Interviewer: The target is a MerR family transcriptional regulator from Chromatiaceae: MAQIESGIEGIVLDEAVTVSLTELTQLCGANGRAIELMVIEGVLRPQGGQPGDWRFSGEEVRRARRAVRLQHDLDLNLAGAALALDLLDELERLRERLQALERQLGER

The starting binder is a nanobody, numbered sequentially rather than by an antibody scheme: EVQLVESGGGLVQPGRSLTLSCAASGFTSDLLFVGWYRQAPGKQRELVAAIIGTTLQYADSVKGRFTISRDNAKNSIYLQMNSLRPEDTALYYCAALAADTERTYWGQGTQVTVSS

Here is the predicted structure of the unmutated complex.
């Protein structure tokens, strides 16, 4: 899986592959407490009921890494980082829809 | 090339007002986050005011006195500082998050000194 060597940002993880809390802390460069707070506050939604059983999808790994970066780089609290993440996701979604519509119009 | 350039700093008396400006140039995408930070000598950098999308945030110490705004047509971010106090003395930085790169960009800073 060459995706791991090039980092998560440029590679989509296999949909069946999930990571533990410990693995996620290593991928994010954050401690387990910080990740637990993200789950408690609803920024991340892993499978499993207890921290020891949590499994995080590739999408959640990407989201966690972005949140940690925003908090560190911009001194945002978790609520601010979560808002910025939601806006980044919305902008990406709207841009993709706009580009698809523009492509359709140009093809006529 | 990407640049954030602050201006408007200076020496002012307590109780007076000052407006800081941050000119953004060279960006190819929207600035999702724009903010003003300050750092006093011997202290940690702190967020003063921010615009995240359309949501405004302020540090508790400046609420009611400072106002952040932006003019997208001029690619400029402003900080209106009213009722200045000596504890507002700091080097003020503009920062932005570009949506396409997800990178944070910083200006060089402008000094504000409030002296009685």
């Amino acid at each position: 899986m060459a995706q791991i060597e090039s980092g998560i940002e440029g590679i989509v993880l296999d949909e069946a592959v999930t990571v533990s809390l410990t693995e996620l802390t290593q991928l994010c460069g954050a401690n387990g407490r910080a990740i637990e707070l993200m789950v408690i506050e609803g920024v991340l939604r892993p499978q499993g009921g207890q921290p020891g059983d949590w499994r995080f999808s590739g999408e959640e790994v990407r989201r966690a890494r972005r949140a940690v970066r925003l908090q560190h780089d911009l001194d945002l609290n978790l609520a601010g980082a979560a808002l910025a993440l939601d806006l980044l996701d919305e902008l990406e979604r709207l841009r993709e829809r706009l580009q698809a519509l523009e492509r359709q119009l140009g093809e006529r | 090339e990407v640049q954030l350039v602050e201006s408007g700093g200076g020496l002012v008396q307590p109780g007076r007002s000052l407006t800081l400006s941050c000119a953004a140039s060279g960006f190819t995408s929207d600035l999702l986050f724009v903010g003003w930070y300050r750092q006093a000598p011997g202290k940690q950098r702190e967020l003063v005011a921010a615009i995240i999308g359309t949501t405004l945030q302020y540090a508790d110490s400046v609420k009611g006195r400072f106002t952040i705004s932006r003019d997208n047509a001029k690619n400029s971010i402003y900080l209106q500082m009213n009722s200045l106090r000596p504890e507002d003395t700091a080097l003020y930085y503009c920062a932005a998050l570009a949506a396409d790169t997800e990178r944070t960009y910083w200006g060089q800073g402008t000094q504000v000194t409030v002296s009685s």

How does it sit on the target?

Designer: It has no reliable placement, but it serves as the reference until a variant beats it. Every structure and binding outcome here is computed, not measured.

Interviewer: What happens in round one, with p.Leu97Thr and p.Glu102Gln in the binder's CDR3 loop?

Designer: Together they are expected to hurt. One makes a hydrophobic side chain smaller and more polar, and the other removes a charge, but their effects cannot be separated.

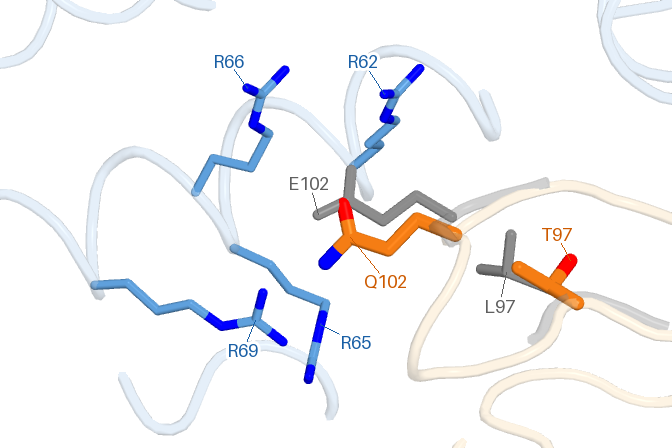
Substitutions p.Leu97Thr and p.Glu102Gln are overlaid near target Arg62, Arg65, Arg66 and Arg69, with old side chains gray, new ones orange and target residues blue. These views use one predicted model apiece and draw its polar contacts as dashes; the text counts only contacts that most of the models share.

Interviewer: And p.Thr104Arg, in the same loop?

Designer: The modelled interaction gets weaker. A small polar residue becomes long and positive, with no dependable pose to show why that matters.

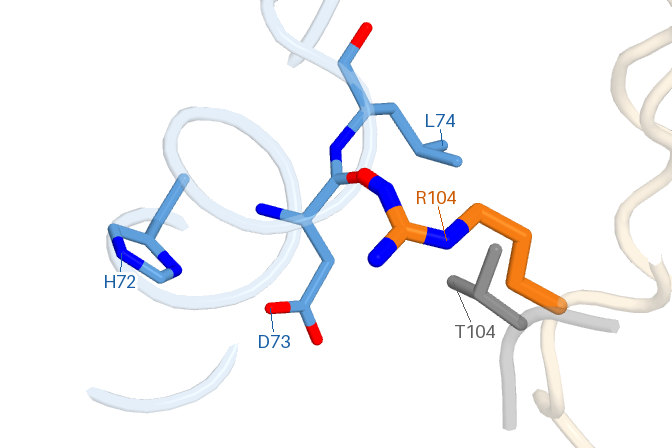
Substitution p.Thr104Arg appears with target His72, Asp73 and Leu74.

Interviewer: What about p.Leu32Arg in CDR1?

Designer: It is predicted to destabilize the complex. Charge replaces a hydrophobic surface, though the binder's placement remains uncertain.

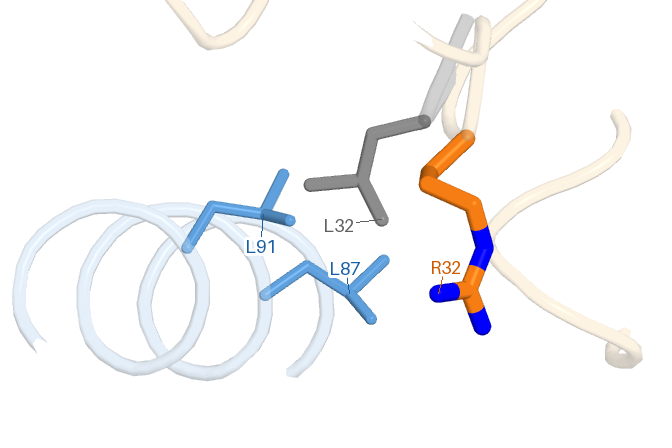
An overlay shows p.Leu32Arg with target Leu87 and Leu91.

Interviewer: How does p.Glu102Asp fare?

Designer: It is expected to hurt. Aspartate keeps the charge on a shorter side chain, but neither version has trustworthy contacts to compare.

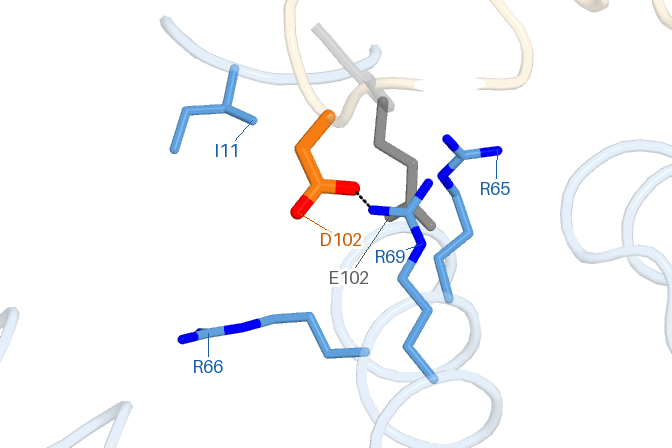
An overlay shows p.Glu102Asp with target Ile11, Arg65, Arg66 and Arg69.

Interviewer: And p.Leu97Ile?

Designer: That weakens the modelled interaction. The side chain's branch moves closer to the backbone, and the pose stays unresolved.

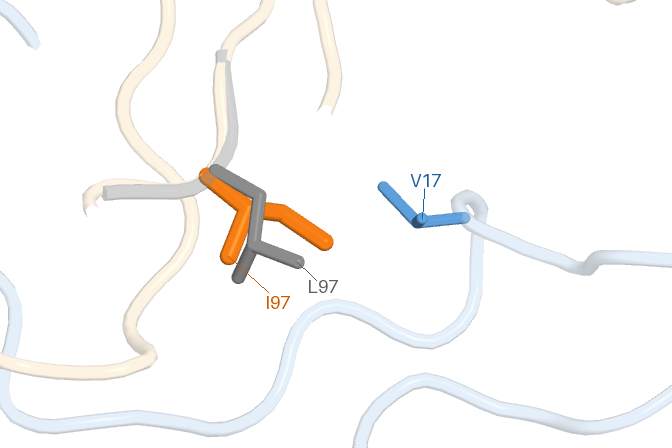
An overlay shows p.Leu97Ile with target Val17.

Interviewer: What does p.Thr104Lys do?

Designer: Lysine is predicted to destabilize the complex, as arginine is. This position may dislike long, positive side chains, although no reliable structure supports that inference.

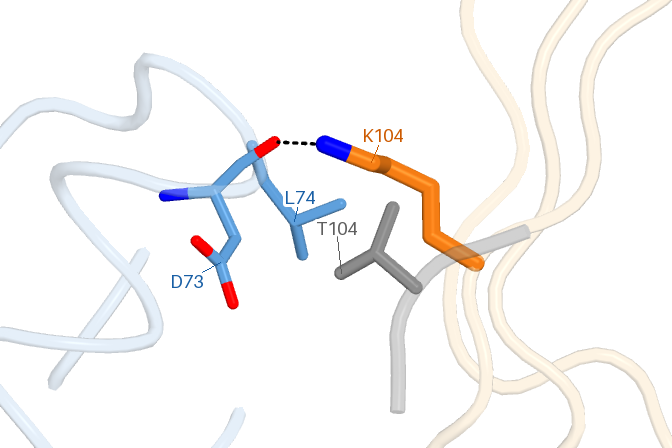
Substitution p.Thr104Lys appears with target Asp73 and Leu74.

Interviewer: What about p.Gly53Pro in CDR2?

Designer: It is expected to hurt. Proline restricts a backbone that glycine leaves flexible, but without a settled pose the cause is unclear.

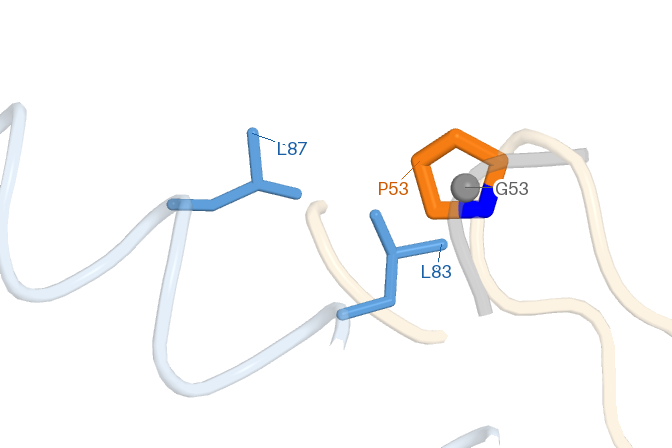
An overlay shows p.Gly53Pro with target Leu83 and Leu87.

Interviewer: And p.Ala99Leu in CDR3?

Designer: The modelled interaction gets weaker. The added bulk brings no convincing placement, and the starting design remains the reference.

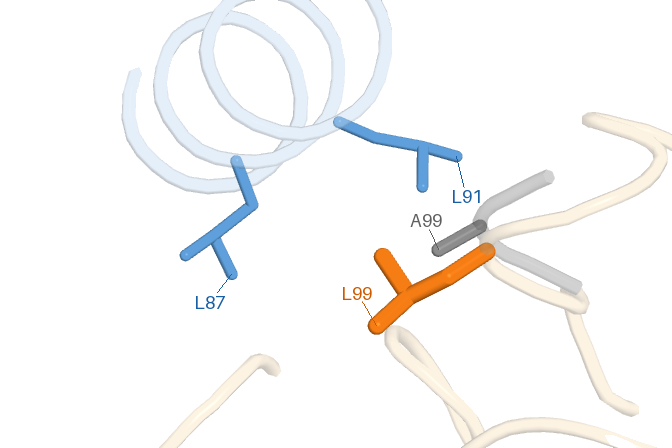
An overlay shows p.Ala99Leu with target Leu87 and Leu91.

Interviewer: What happens in round nine, with p.Phe33Leu in CDR1?

Designer: It is predicted to stabilize the complex, and this variant becomes the reference. The binder now has a well-defined pose, with its Leu33 against target Leu74, at a helix end, and Leu76, in the adjoining loop. Leucine plausibly fits a hydrophobic spot where the rigid aromatic ring is too bulky.

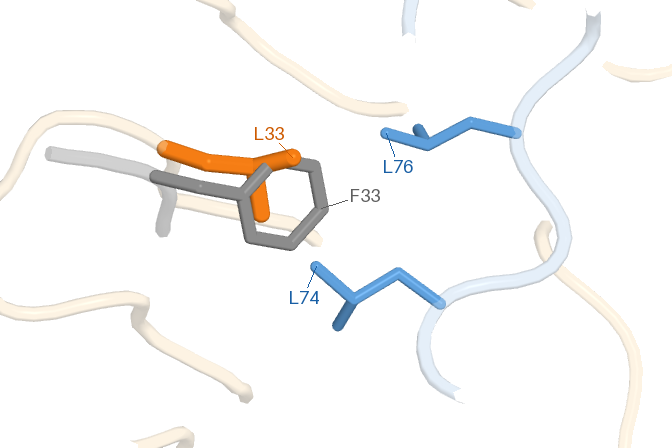
Substitution p.Phe33Leu appears with target Leu74 and Leu76.

Interviewer: What about adding p.Asp100Glu and p.Glu102Val in CDR3?

Designer: The modelled interaction is essentially unchanged, so neither is kept. Either acid at binder position 100 only grazes target Arg95. Binder Glu102 forms salt bridges with target Arg66 and Arg69 and rests on Leu88, but lies near the target's negative Glu92. Valine keeps the Leu88 contact while shedding both attraction and repulsion. Those may offset each other, though the paired substitution leaves this uncertain.

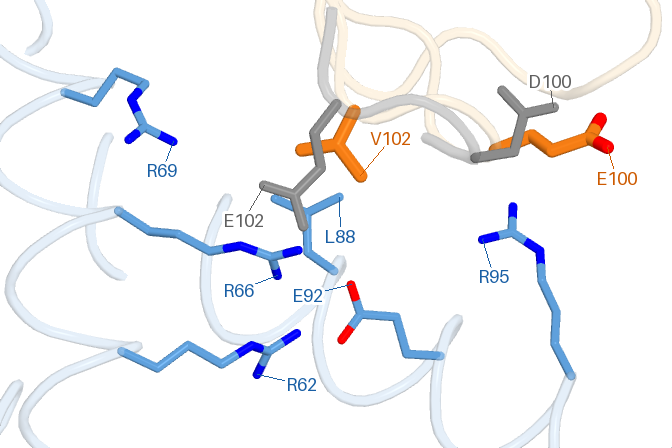
Substitutions p.Asp100Glu and p.Glu102Val appear with target Arg66, Arg69, Leu88, Glu92 and Arg95.

Interviewer: And p.Glu102Asp on this reference?

Designer: It is expected to hurt badly. Glutamate reaches target Arg66, Arg69 and Leu88, whereas with aspartate the binder can no longer be placed reliably. Since the valine variant holds up without salt bridges, perhaps the trouble is a charge held too close to the backbone to pair well, with little hydrophobic surface to compensate.

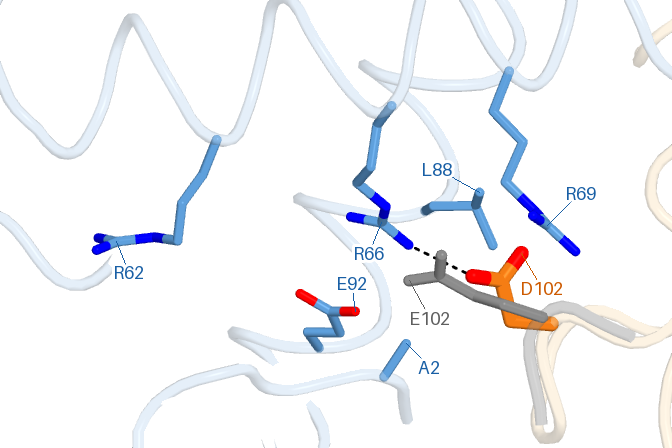
Substitution p.Glu102Asp appears with target Arg66, Arg69, Leu88 and Glu92.

Interviewer: How does p.Asp30Ile in CDR1 fare?

Designer: The modelled interaction gets stronger, so it joins Leu33 in the reference. Binder Asp30 has no consistent partner, while isoleucine lies against Leu91 on a target helix, probably extending the hydrophobic interface. Binder Glu102 also loses its unfavorable proximity to target Glu92, which may contribute.

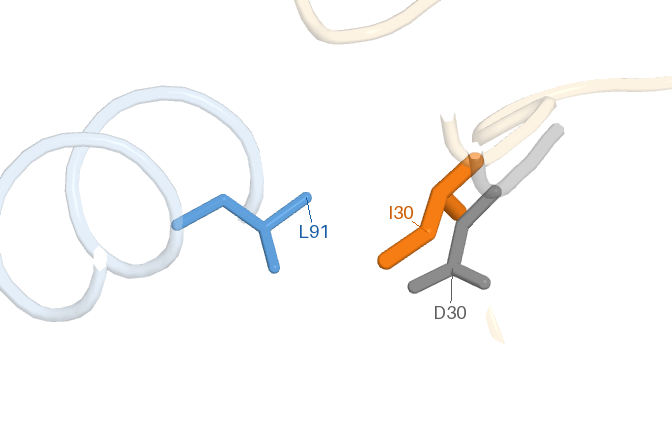
Substitution p.Asp30Ile appears with target Leu91.

Interviewer: What about p.Glu102Tyr?

Designer: Tyrosine is predicted to destabilize the complex. It contacts target Arg66 and Leu88 and makes hydrogen bonds to Arg66, Glu92 and the Leu88 backbone, but the salt bridges to Arg66 and Arg69 disappear. Apparently the new contacts do not repay losing those charge pairs and accommodating a large ring.

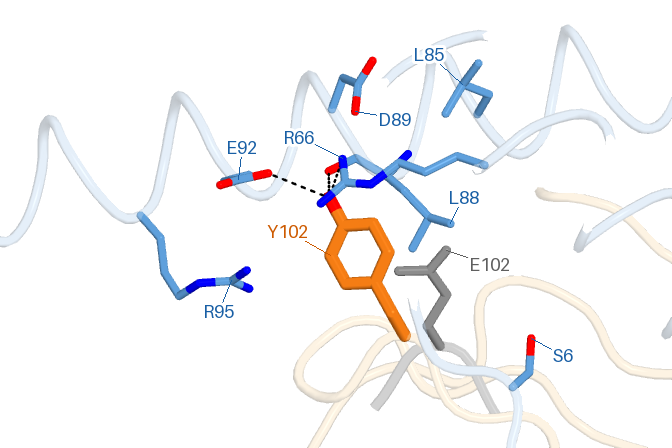
Substitution p.Glu102Tyr appears with target Arg66, Leu88 and Glu92.

Interviewer: And p.Ala99Val?

Designer: It is expected to hurt. Alanine only brushes target Leu88, Leu91 and Arg95, while valine presses against both leucines. However, binder Glu102 again lies near target Glu92. Extra bulk may shift CDR3 unfavorably, which would also fit the earlier leucine result here.

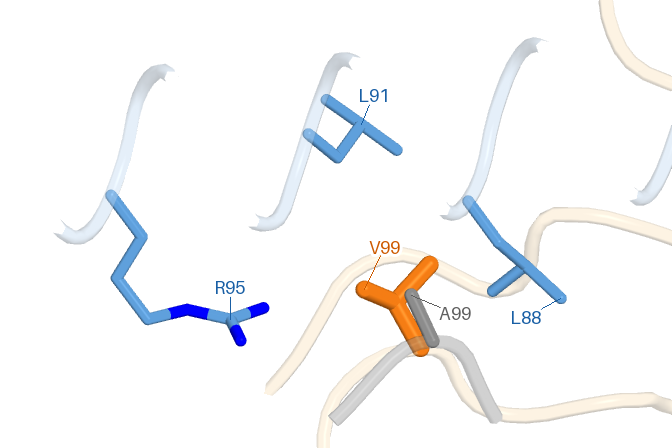
Substitution p.Ala99Val appears with target Leu88, Leu91 and Arg95.

Interviewer: Round fifteen combines p.Leu32Val and p.Asp100Arg. What follows?

Designer: The pair is expected to help, and both enter the reference. Binder Val32 touches target Ala84, Leu87 and Leu88, just as leucine does. Binder Arg100 puts a positive charge near target Arg95, which aspartate only skims. Elsewhere, binder Ala99 settles against target Leu91, and binder Glu102 loses its bridge to target Arg69. The smaller valine might allow closer seating, but these mixed contacts do not clearly explain the gain, and neither substitution can take the credit alone.

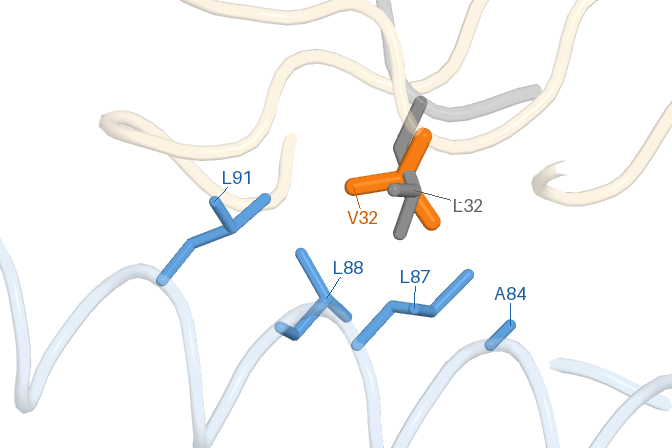
Substitution p.Leu32Val appears with target Ala84, Leu87, Leu88 and Leu91.

Interviewer: What does p.Arg103Pro in CDR3 do?

Designer: The modelled interaction gets much weaker. Neither residue holds a steady contact with the target, so the effect seems indirect, perhaps through proline reshaping the loop. Binder Ile30 and Ala99 come away from target Leu91, binder Thr55 leaves target Leu83, and binder Arg100 approaches the target's positive Arg66. New contacts, from binder Gln57 to the target's Asp75 backbone and from binder Leu97 to target Leu88, appear not to compensate.

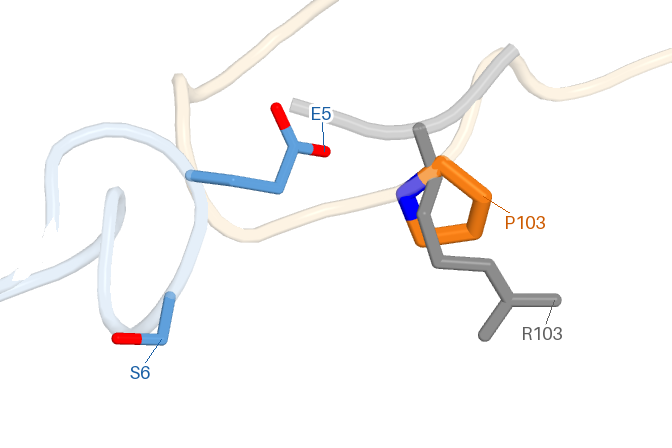
Substitution p.Arg103Pro appears with target Glu5 and Ser6.

Interviewer: And p.Leu97Ile on the present reference?

Designer: It is predicted to destabilize the complex here too. Leucine lightly touches target Leu70, Leu74, Ala84 and Leu88. Isoleucine concentrates on Leu74, while binder Thr104 loses its contact with that residue. Branching near the backbone may simply displace a useful neighbor, even though binder Gln57 gains a hydrogen bond to the target's Asp75 backbone.

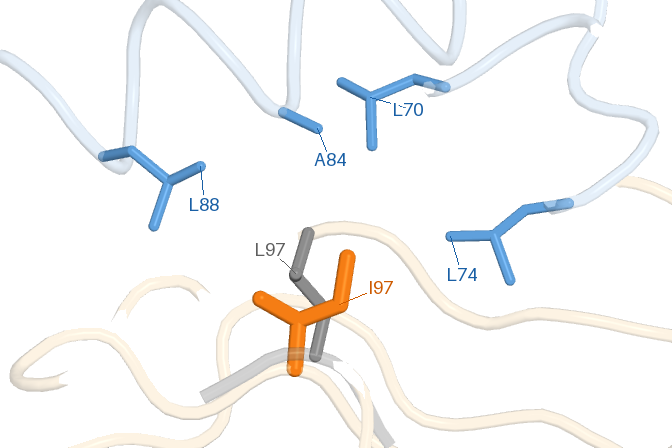
Substitution p.Leu97Ile appears with target Leu70, Leu74, Ala84 and Leu88.

Interviewer: What about p.Leu33Thr?

Designer: Predicted stability stays about level, so leucine remains. In this reference, binder Leu33 rests on target Leu76, whereas threonine meets Leu74. The binder's Gln57 gains that same backbone hydrogen bond, but its Ile52 and Ala99 lose contact with target Gly80 and Leu91, respectively. With leucine and threonine comparable, avoiding phenylalanine's bulk may matter more here than maximizing hydrophobicity.

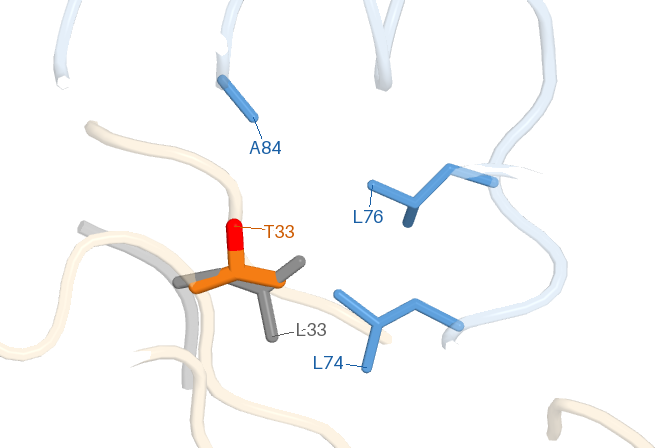
Substitution p.Leu33Thr appears with target Leu74, Leu76 and Ala84.

Interviewer: Which design comes out best overall?

Designer: The one carrying p.Asp30Ile, p.Leu32Val, p.Phe33Leu and p.Asp100Arg: EVQLVESGGGLVQPGRSLTLSCAASGFTSILVLVGWYRQAPGKQRELVAAIIGTTLQYADSVKGRFTISRDNAKNSIYLQMNSLRPEDTALYYCAALAARTERTYWGQGTQVTVSS

Its modelled interaction is far stronger than the starting design's, and its interface is predicted with confidence.

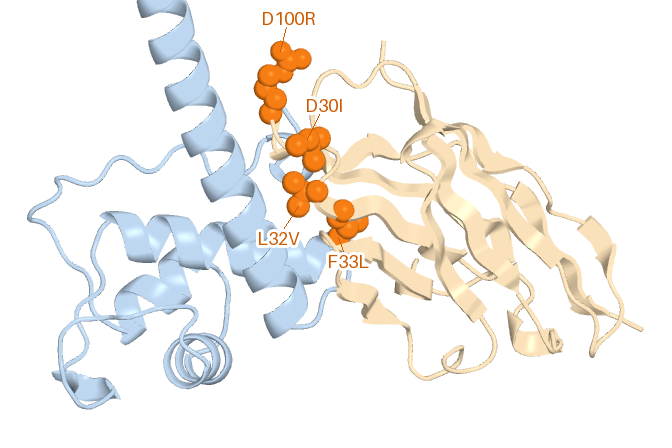
The whole final complex shows the target in pale blue and the binder in pale orange, with side chains that differ from the start as orange spheres.

Interviewer: What does this target want from a binder?

Designer: The predictions favor modestly sized aliphatic side chains against its leucine-rich helical surface. Binder Ile30 and a small Ala99 meet target Leu91, and binder Val32 covers target Ala84, Leu87 and Leu88. From CDR2, Ile52 lies against target Gly80, Leu83 and Ala84, with binder Thr55 also on Leu83.

Around the target's loop, they favor compact packing and backbone hydrogen bonds. Leucine or threonine suits binder position 33, and binder Thr104 rests on target Leu74. In the framework, Tyr37 bonds to the target's Leu74 backbone, and the backbone of Leu47 bonds to target Asp75. Binder Gln57 contacts target Leu76 and bonds to the Asn77 backbone.

At binder position 102, they favor glutamate, which reaches both target Arg66 and Leu88, although valine is tolerated in a paired substitution. Binder Arg100 is supported only alongside Val32.

The predictions argue against aspartate or tyrosine at binder position 102, proline at 53 or 103, long positive side chains at 32 or 104, aspartate at 30, phenylalanine at 33, isoleucine at 97 and extra bulk at 99. The warnings for 32, 53 and 104 are less secure, because they come from designs with no reliable pose.